User: The target is a RelE/ParE family toxin from a Caulobacter type II toxin-antitoxin system: MPPAAVAPQARRELLAASTWISGDSPRAALRLMETFLAAADALGRNPHLGQEQPDIVRPPYRLLRLRGFPYVLAYDPSRNPPVIARVLHGARDLAEALKSL
The starting binder is a nanobody, numbered sequentially along its chain: QVQLQESGGGLVQPGGSLRLSCAASGSSSSIAFAGWYRQAPGKQREPVAISVTVGNTYYAEPVKGRFTISRDNAQNKVYLQMNSLKPEDTAVYYCWLLREDDERFSWGQGTQVTVSS

Predicted starting complex, target first:
């Protein structure tokens, strides 16, 4: 199963996240990227791994928290492969940030 | 899915150097992210180096100071310069990349690096 694809905005957000983390820990930035790649692979195998949260993002989007990091992926499981649309810090107002989806 | 072609692996003595190269064909798009990971027999894969921009790179602790990732966006190539090689660096090395105009990852087939006297 191919890994989940990464939309252009999610790619830019991942760059911003890795850059921000690297100011505290370059090793943590490496681990973020590895964790993200592992998540993309897992979503390719199991598109419903994340959770529906209709109060935060409209269907069919689901949310998946990156293990060990304060980042949440918003992705579309109905695409083949699934598409990661956003990479957002979980402390943000996610409902507001995800309105445009 | 675009396949990446790794080259530059081989057998080398401890203390030696190798330069791995990874090329993608068929696209004019710039590289957004690129990286290398490695996997030794019977072990989990581990990250080696990641380039998030031309000037912004991160390294796993065991290779820091010895390995350098670089890229040539004009030629769609990614490199891993490996110096002061040790037996524990023995593994299959894989490149991956994400281009700016492609939502899908590209993965390499791997190149064997063996560090042995």
């Amino acid at each position: 199963m191919p890994p989940a694809a990464v939309a252009p905005q999610a790619r830019r957000e991942l760059l911003a996240a890795s850059t921000w983390i690297s100011g505290d820990s370059p090793r943590a930035a490496l681990r973020l990227m590895e964790t993200f790649l592992a998540a993309a692979d897992a979503l390719g195998r199991n598109p419903h791994l994340g959770q529906e949260q209709p109060d935060i993002v409209r269907p069919p989007y689901r949310l998946l928290r990156l293990r060990g990091f304060p980042y949440v992926l918003a992705y579309d499981p109905s695409r083949n492969p699934p598409v990661i649309a956003r990479v957002l810090h979980g402390a943000r107002d996610l409902a507001e940030a995800l309105k445009s989806l | 899915q675009v396949q990446l072609q790794e080259s530059g692996g081989g057998l080398v003595q401890p203390g030696g150097s190798l330069r791995l190269s990874c090329a993608a064909s068929g696209s004019s798009s710039s590289i957004a992210f690129a990286g290398w990971y490695r996997q030794a027999p019977g072990k989990q894969r581990e990250p080696v180096a990641i380039s998030v921009t031309v000037g912004n790179t991160y390294y796993a602790e065991p290779v820091k100071g010895r390995f350098t990732i670089s890229r040539d966006n004009a030629q769609n190539k990614v490199y891993l310069q490996m110096n002061s090689l040790k037996p524990e660096d023995t593994a299959v090395y894989y490149c991956w990349l994400l281009r700016e105009d492609d939502e899908r990852f590209s993965w390499g087939q791997g190149t064997q690096v063996t560090v042995s006297s």
Where do they meet?

Model: The nanobody lies across a mostly helical surface of the target, including Arg11, Leu14, Leu15, Leu30, Met33 and Leu37, and reaches the loop around Val6. All three of its CDR loops take part, along with some framework. Every structure and binding effect here is computed, and none is measured.

User: What does tyrosine in place of the binder's Arg104, in CDR3, do?

Model: This candidate is predicted to bind far worse. The arginine only grazes the target's Ala5, and the tyrosine version yields no reliable pose, so contacts cannot explain the loss.

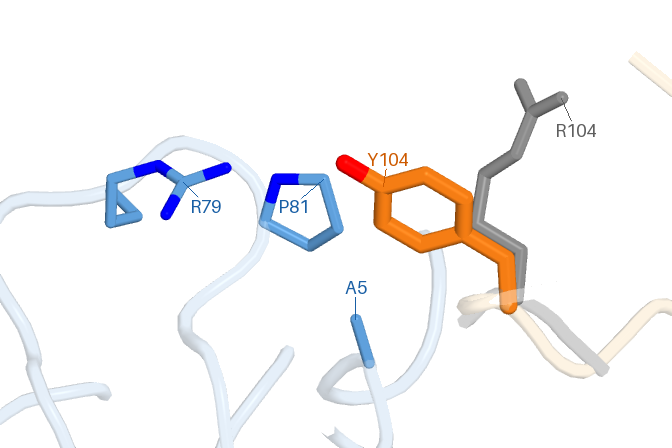
Tyrosine in place of Arg104 near the target's Ala5, Arg79 and Pro81, with the old side chain gray, the new one orange and target residues blue. Here and below, any dashes link polar atoms that lie close in one sampled model; the text follows the consensus of the predictions, so the two can differ.

User: And asparagine in place of neighboring Phe105?

Model: Predicted affinity decreases sharply. The phenylalanine rests against the target's Val6, Phe36 and Leu37, whereas asparagine trades that packing for a hydrogen bond to the Ala4 backbone. A polar amide probably makes a poor cover for this greasy patch.

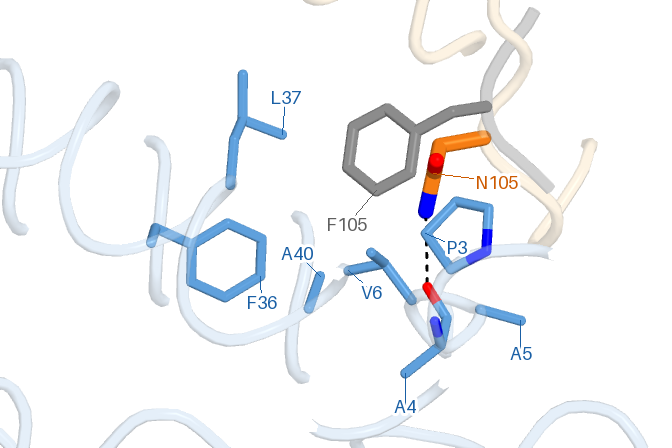
Asparagine in place of Phe105, with the target's Ala4, Val6, Phe36 and Leu37.

User: In CDR2, what about valine in place of Thr53 together with alanine in place of Tyr58?

Model: Predicted binding is greatly reduced. Valine touches the target's Leu15 just as threonine does. Alanine keeps the tyrosine's contacts with the target's Pro26 and Leu30, but loses Ser22, Ala29 and a hydrogen bond to the Ser18 backbone. The visible damage is at position 58, though the two effects cannot be separated.

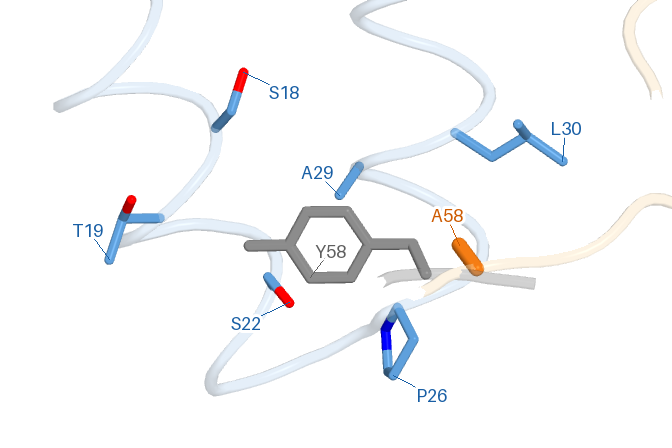
Alanine in place of Tyr58, with the target's Ser18, Ser22, Pro26, Ala29 and Leu30.

User: How does leucine in place of Arg104 fare?

Model: It is predicted to bind worse. Leucine settles against the target's Ala5 and Pro81, more contact than arginine makes, while the binder's Tyr58 loses its bond to Ser18. Arginine's charge or affinity for water may suit this peripheral position better.

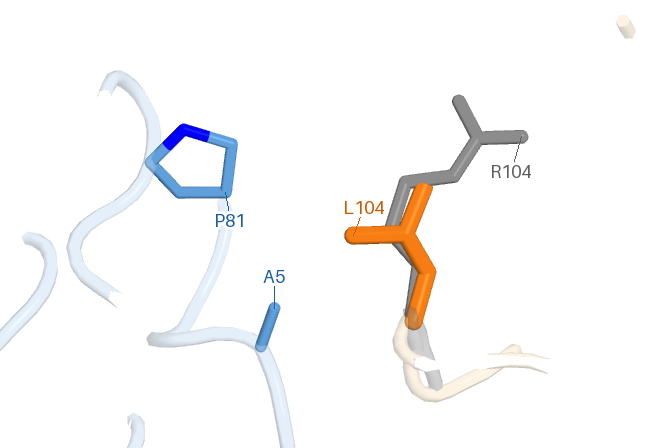
Leucine in place of Arg104, with the target's Ala5 and Pro81.

User: What about glycine in place of Arg99, also in CDR3?

Model: Predicted affinity decreases. Either residue only skims the target's Arg11, but the binder's Glu103 slips away from Ala7 and Pro8, and Tyr58 loses its hydrogen bond. Glycine's flexibility may unsettle the loop.

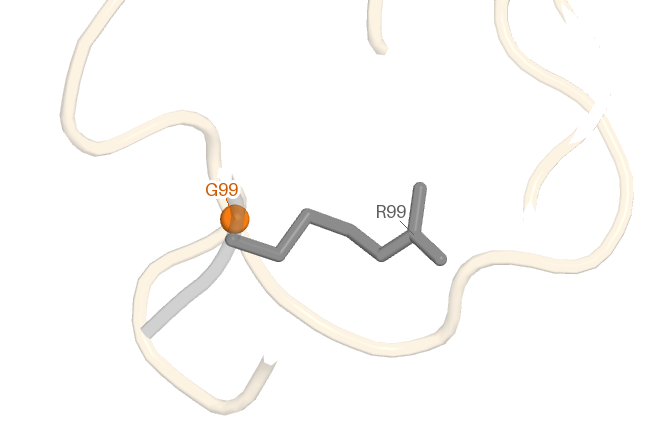
Glycine in place of Arg99, with no target residue near enough to draw.

User: And isoleucine in place of Phe105?

Model: Predicted binding is improved, making this the current lead. Isoleucine holds the target's Val6 and Leu37 but gives up Phe36. The binder's Tyr37 now meets the target's Leu37, and Trp96 meets Met33, while Tyr58 leaves Leu30 and the Ser18 backbone. Asparagine allows those same gains, so the advantage plausibly comes from being compact while staying hydrophobic.

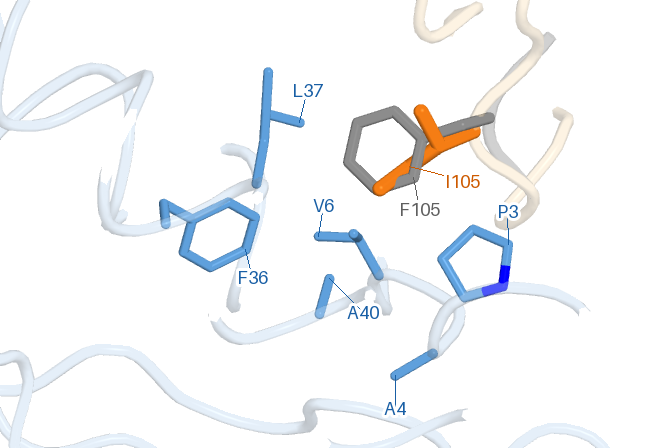
Isoleucine in place of Phe105, with the target's Val6, Phe36 and Leu37.

User: On that lead, what does leucine in place of Phe33, in CDR1, do?

Model: The candidate is predicted to bind worse. The binder's phenylalanine sits among the target's Arg11, Leu14, Leu15 and Met33, all of which leucine merely brushes. The space seems to need the reach of an aromatic ring.

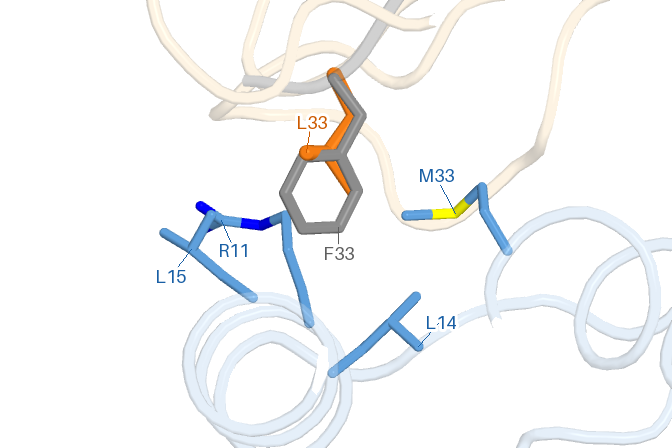
Leucine in place of Phe33, with the target's Arg11, Leu14, Leu15 and Met33.

User: What about serine in place of Tyr58?

Model: Predicted binding is essentially unchanged, and the lead keeps tyrosine. There it hydrogen-bonds to the target's Ser22 and lies against Ser22, Pro26 and Ala29. Serine retains only Pro26 but bonds to its backbone, while the binder's Asn56 takes over the bond to Ser22. These may offset the missing ring and the lost salt bridge between the binder's Glu61 and the target's Arg27.

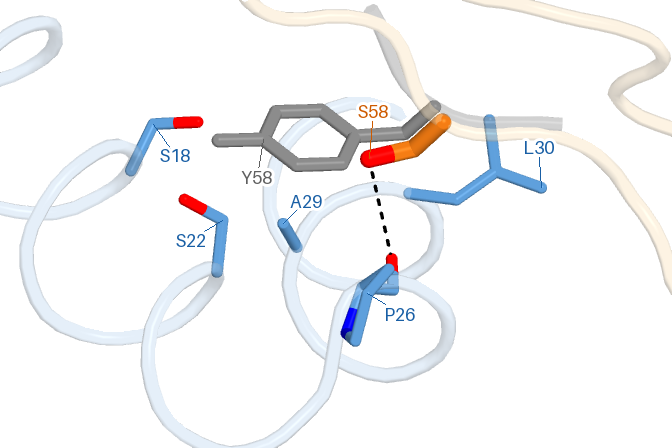
Serine in place of Tyr58, with the target's Ser22, Pro26 and Ala29.

User: And lysine in place of Tyr58?

Model: Predicted affinity decreases steeply. Lysine touches the target's Ser22 and Pro26, but loses Ala29 and makes no hydrogen bond. A positive charge may also be unwelcome near the target's Arg27.

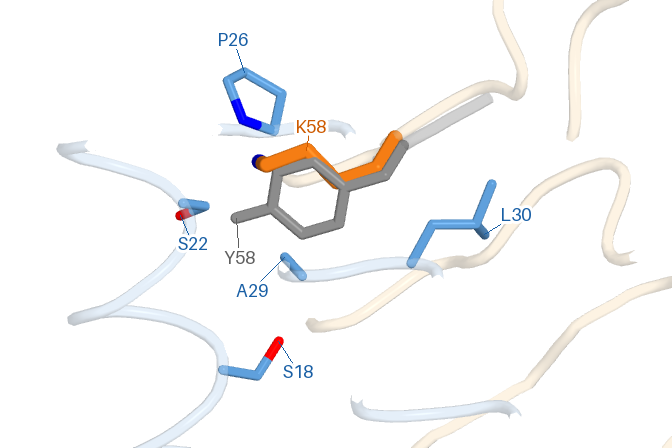
Lysine in place of Tyr58, with the target's Ser22, Pro26 and Ala29.

User: What about valine in place of Tyr59, in CDR2, plus methionine in place of Arg104?

Model: The pair is predicted to bind worse. Position 59 hardly meets the target's Leu30 either way, and methionine trades a faint touch on Ala5 for packing against Pro81. The result echoes the other replacements of Arg104, but neither mutation is isolated here.

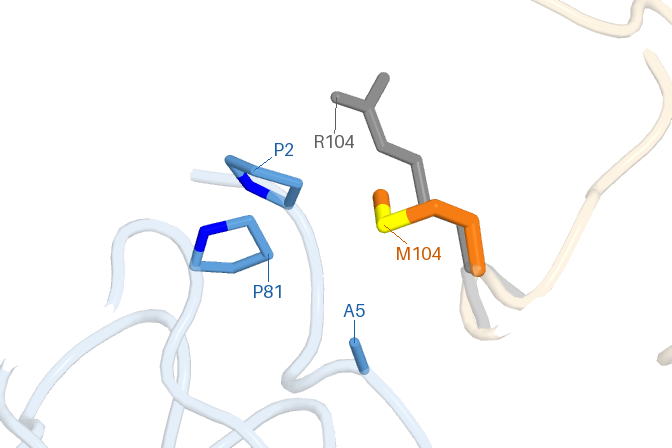
Methionine in place of Arg104, with the target's Pro2, Ala5 and Pro81.

User: How about glutamine in place of Tyr58?

Model: Predicted binding is reduced. Glutamine keeps the target's Pro26 and Ala29 but loses Ser22, and the binder's Val52 and Thr53 come off Leu15. Tyrosine and serine both form a hydrogen bond here while the other residues do not, so that bond may matter more than bulk.

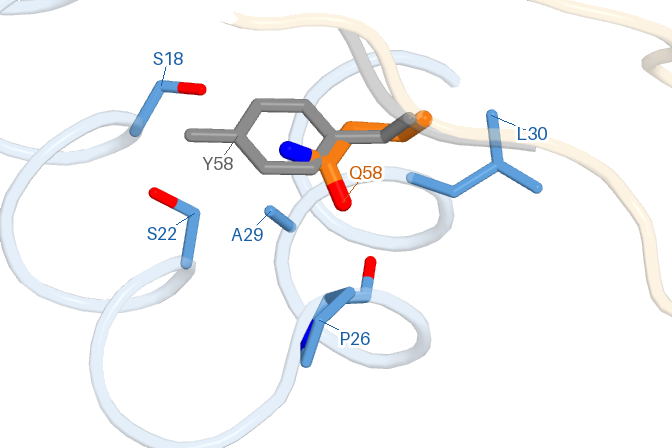
Glutamine in place of Tyr58, with the target's Ser22, Pro26 and Ala29.

User: And leucine in place of Tyr59?

Model: Predicted affinity stays about level, so the lead stands. Both residues only graze the target's Leu30, which probably explains the tolerance. The binder's Thr53 loses Leu15 and Glu100 loses a backbone bond to Arg11, at little apparent cost.

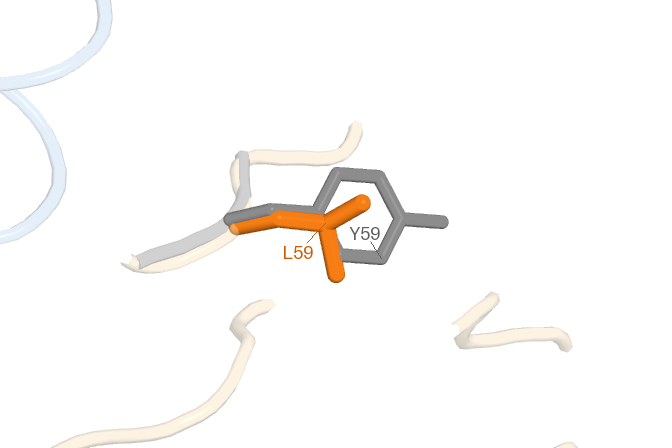
Leucine in place of Tyr59, with no target residue within drawing range.

User: What does methionine in place of Trp96, at the base of CDR3, do?

Model: This one is predicted to bind worse. Tryptophan presses against the target's Met33 and Leu37, which methionine scarcely reaches. A thin, flexible chain apparently cannot cover them as the broad ring does.

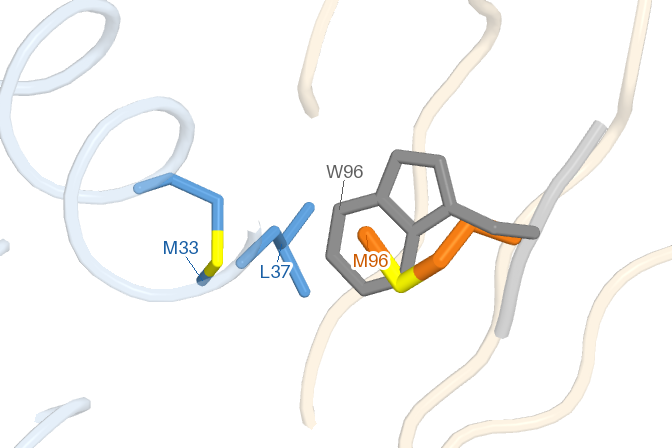
Methionine in place of Trp96, with the target's Met33 and Leu37.

User: And lysine in place of Arg99?

Model: Predicted affinity increases, and this mutation joins Ile105 in the current lead. Arginine skims the target's Arg11, while lysine has no persistent contact, so the interface offers no clear explanation. Perhaps lysine supports the loop better than glycine while keeping its charge farther from Arg11 than arginine does.

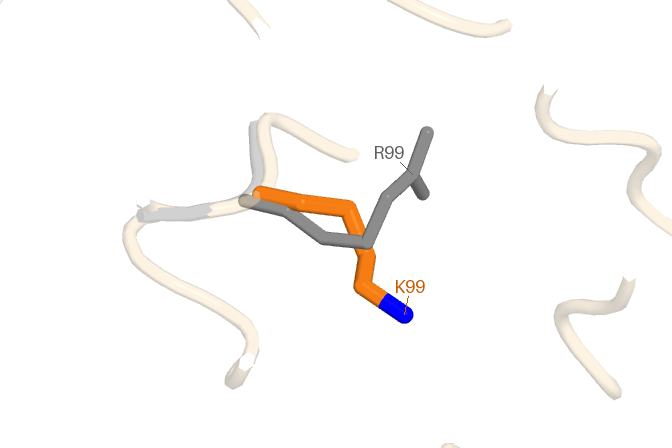
Lysine in place of Arg99, with no target residue close enough to show.

User: What about leucine in place of Ala32, in CDR1?

Model: Predicted binding is strongly reduced. Leucine packs against the target's Arg11, which alanine only brushes in the lead. However, the binder's Phe33 loses Arg11, and Glu103 loses packing on Val6 and Ala7 despite gaining a salt bridge to Arg79. The added bulk seems to displace more useful contacts.

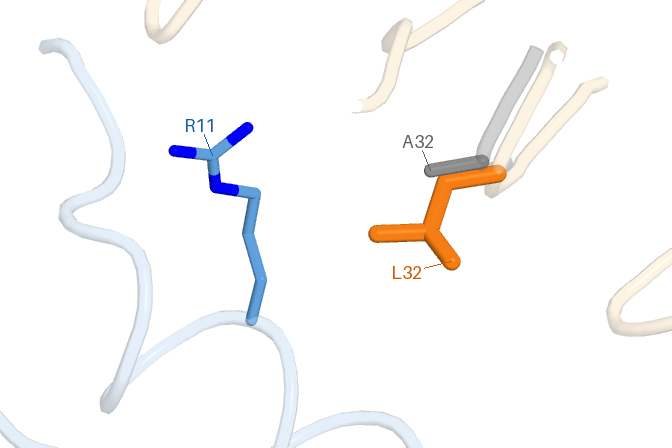
Leucine in place of Ala32, with the target's Arg11.

User: What about glycine in place of Ser29, in CDR1, with valine in place of Ile50, in CDR2?

Model: Together they are predicted to bind better, and both enter the current lead. Position 29 makes no lasting contact either way, and valine keeps isoleucine's packing on the target's Leu30 and Met33. The binder's Asn56 gains a hydrogen bond to Thr19, and Tyr58 trades its Ser22 bond and Pro26 contact for bonds to Ser18, while Trp96 leaves Met33. The binder may be seating itself differently, but neither mutation can be credited alone.

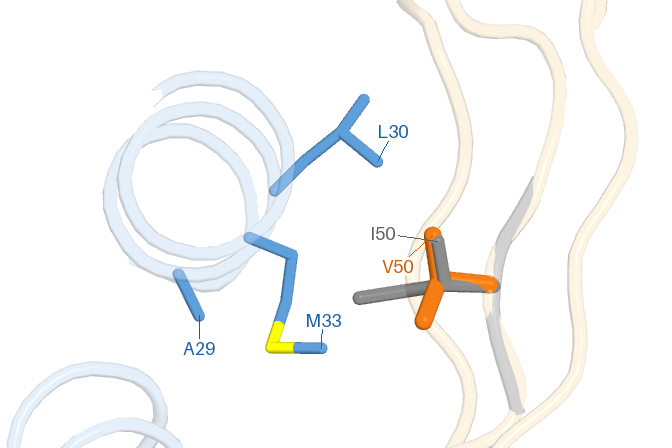
Valine in place of Ile50, with the target's Ala29, Leu30 and Met33.

User: And tyrosine in place of Phe33 with phenylalanine in place of Leu98, in CDR3?

Model: Predicted affinity decreases greatly. Tyrosine bonds to the backbone of the target's Arg11 and Leu15 but stops packing on Arg11, while phenylalanine touches Val6 and Arg11 as leucine does. The binder's Ala32 loses Arg11, Val52 loses Met33 and Asn56 loses Thr19. Two enlarged side chains may crowd the area around Arg11.

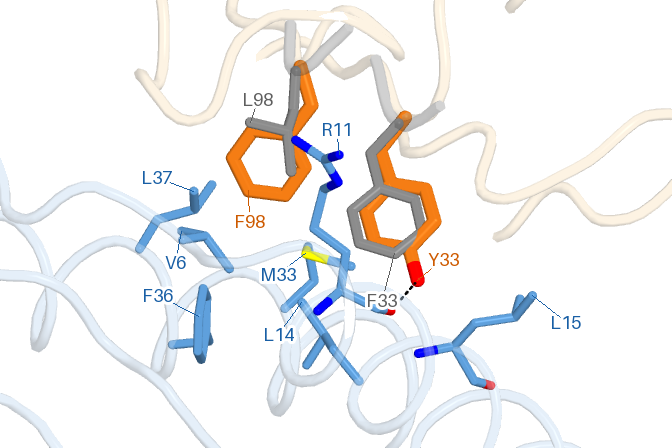
Tyrosine in place of Phe33 and phenylalanine in place of Leu98, with the target's Val6, Arg11, Leu14, Leu15 and Met33.

User: What does tyrosine in place of Phe33 do alone?

Model: Predicted binding is about the same, and the lead keeps phenylalanine. Tyrosine preserves all the ring's packing and adds bonds to the target's backbone at Arg11 and Leu15, though the binder's Ala32 loses Arg11. Burying the hydroxyl may cost what those bonds earn. This implicates Phe98, alone or combined with Tyr33, in the previous loss.

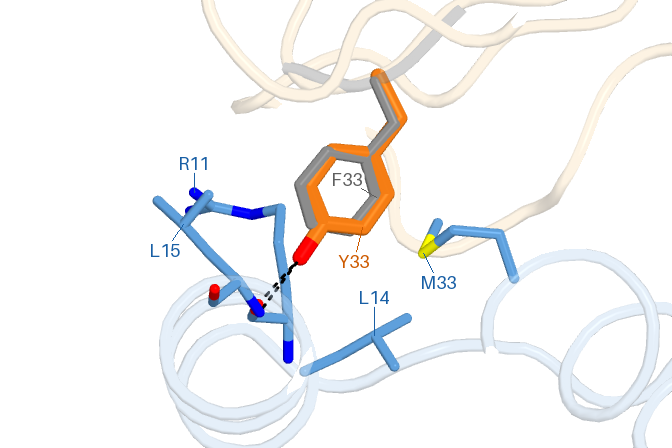
Tyrosine in place of Phe33, with the target's Arg11, Leu14, Leu15 and Met33.

User: And glutamate in place of Leu98?

Model: It is predicted to bind much worse. Leucine lies against the target's Val6 and Arg11, and glutamate gives no trustworthy pose to compare. Although it could in principle pair with arginine, the position probably needs a nonpolar side chain of leucine's size.

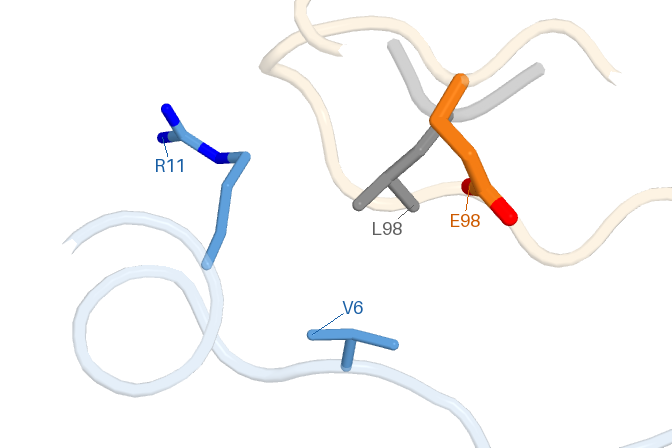
Glutamate in place of Leu98, laid onto the earlier design's pose, with the target's Val6 and Arg11.

User: Which design comes out best overall?

Model: The lead carrying Gly29, Val50, Lys99 and Ile105 is predicted to bind far better than the start, with a confidently modelled interface. Its sequence is: QVQLQESGGGLVQPGGSLRLSCAASGSSGSIAFAGWYRQAPGKQREPVAVSVTVGNTYYAEPVKGRFTISRDNAQNKVYLQMNSLKPEDTAVYYCWLLKEDDERISWGQGTQVTVSS

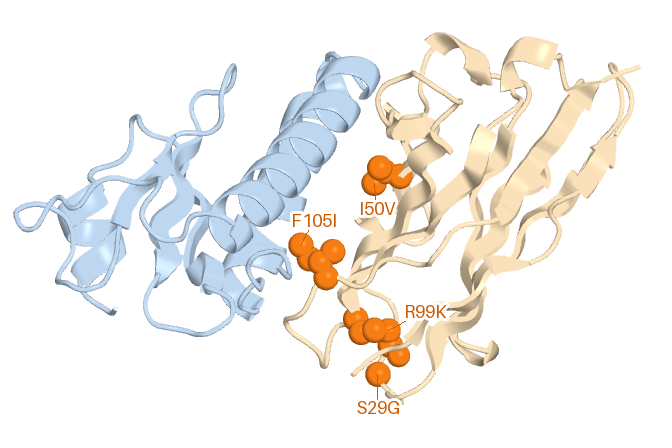
The final complex, with the target pale blue, the binder pale orange and side chains that differ from the start as orange spheres.

User: What does this target want from a binder?

Model: The predictions favor well-fitted hydrophobic side chains at the center. That means an aromatic ring at binder position 33 against the target's Arg11, Leu14, Leu15 and Met33, tryptophan at 96 on Leu37, leucine at 98 between Val6 and Arg11, and isoleucine at 105 over Val6 and Leu37. Valine at 50, on Leu30 and Met33, is favored in company with glycine at 29.

Toward the edges, they favor a hydrogen-bonding tyrosine or serine at binder position 58, a small residue at 32, lysine at 99 and arginine at 104, while 59 tolerates leucine. The final model also keeps a backbone hydrogen bond between the binder's Glu103 and the target's Val6.

They disfavor extra bulk at 32 and probably 98, charge at 98, a polar residue at 105, slimmer side chains at 33 or 96, lysine or glutamine at 58, glycine at 99 and hydrophobic replacements at 104.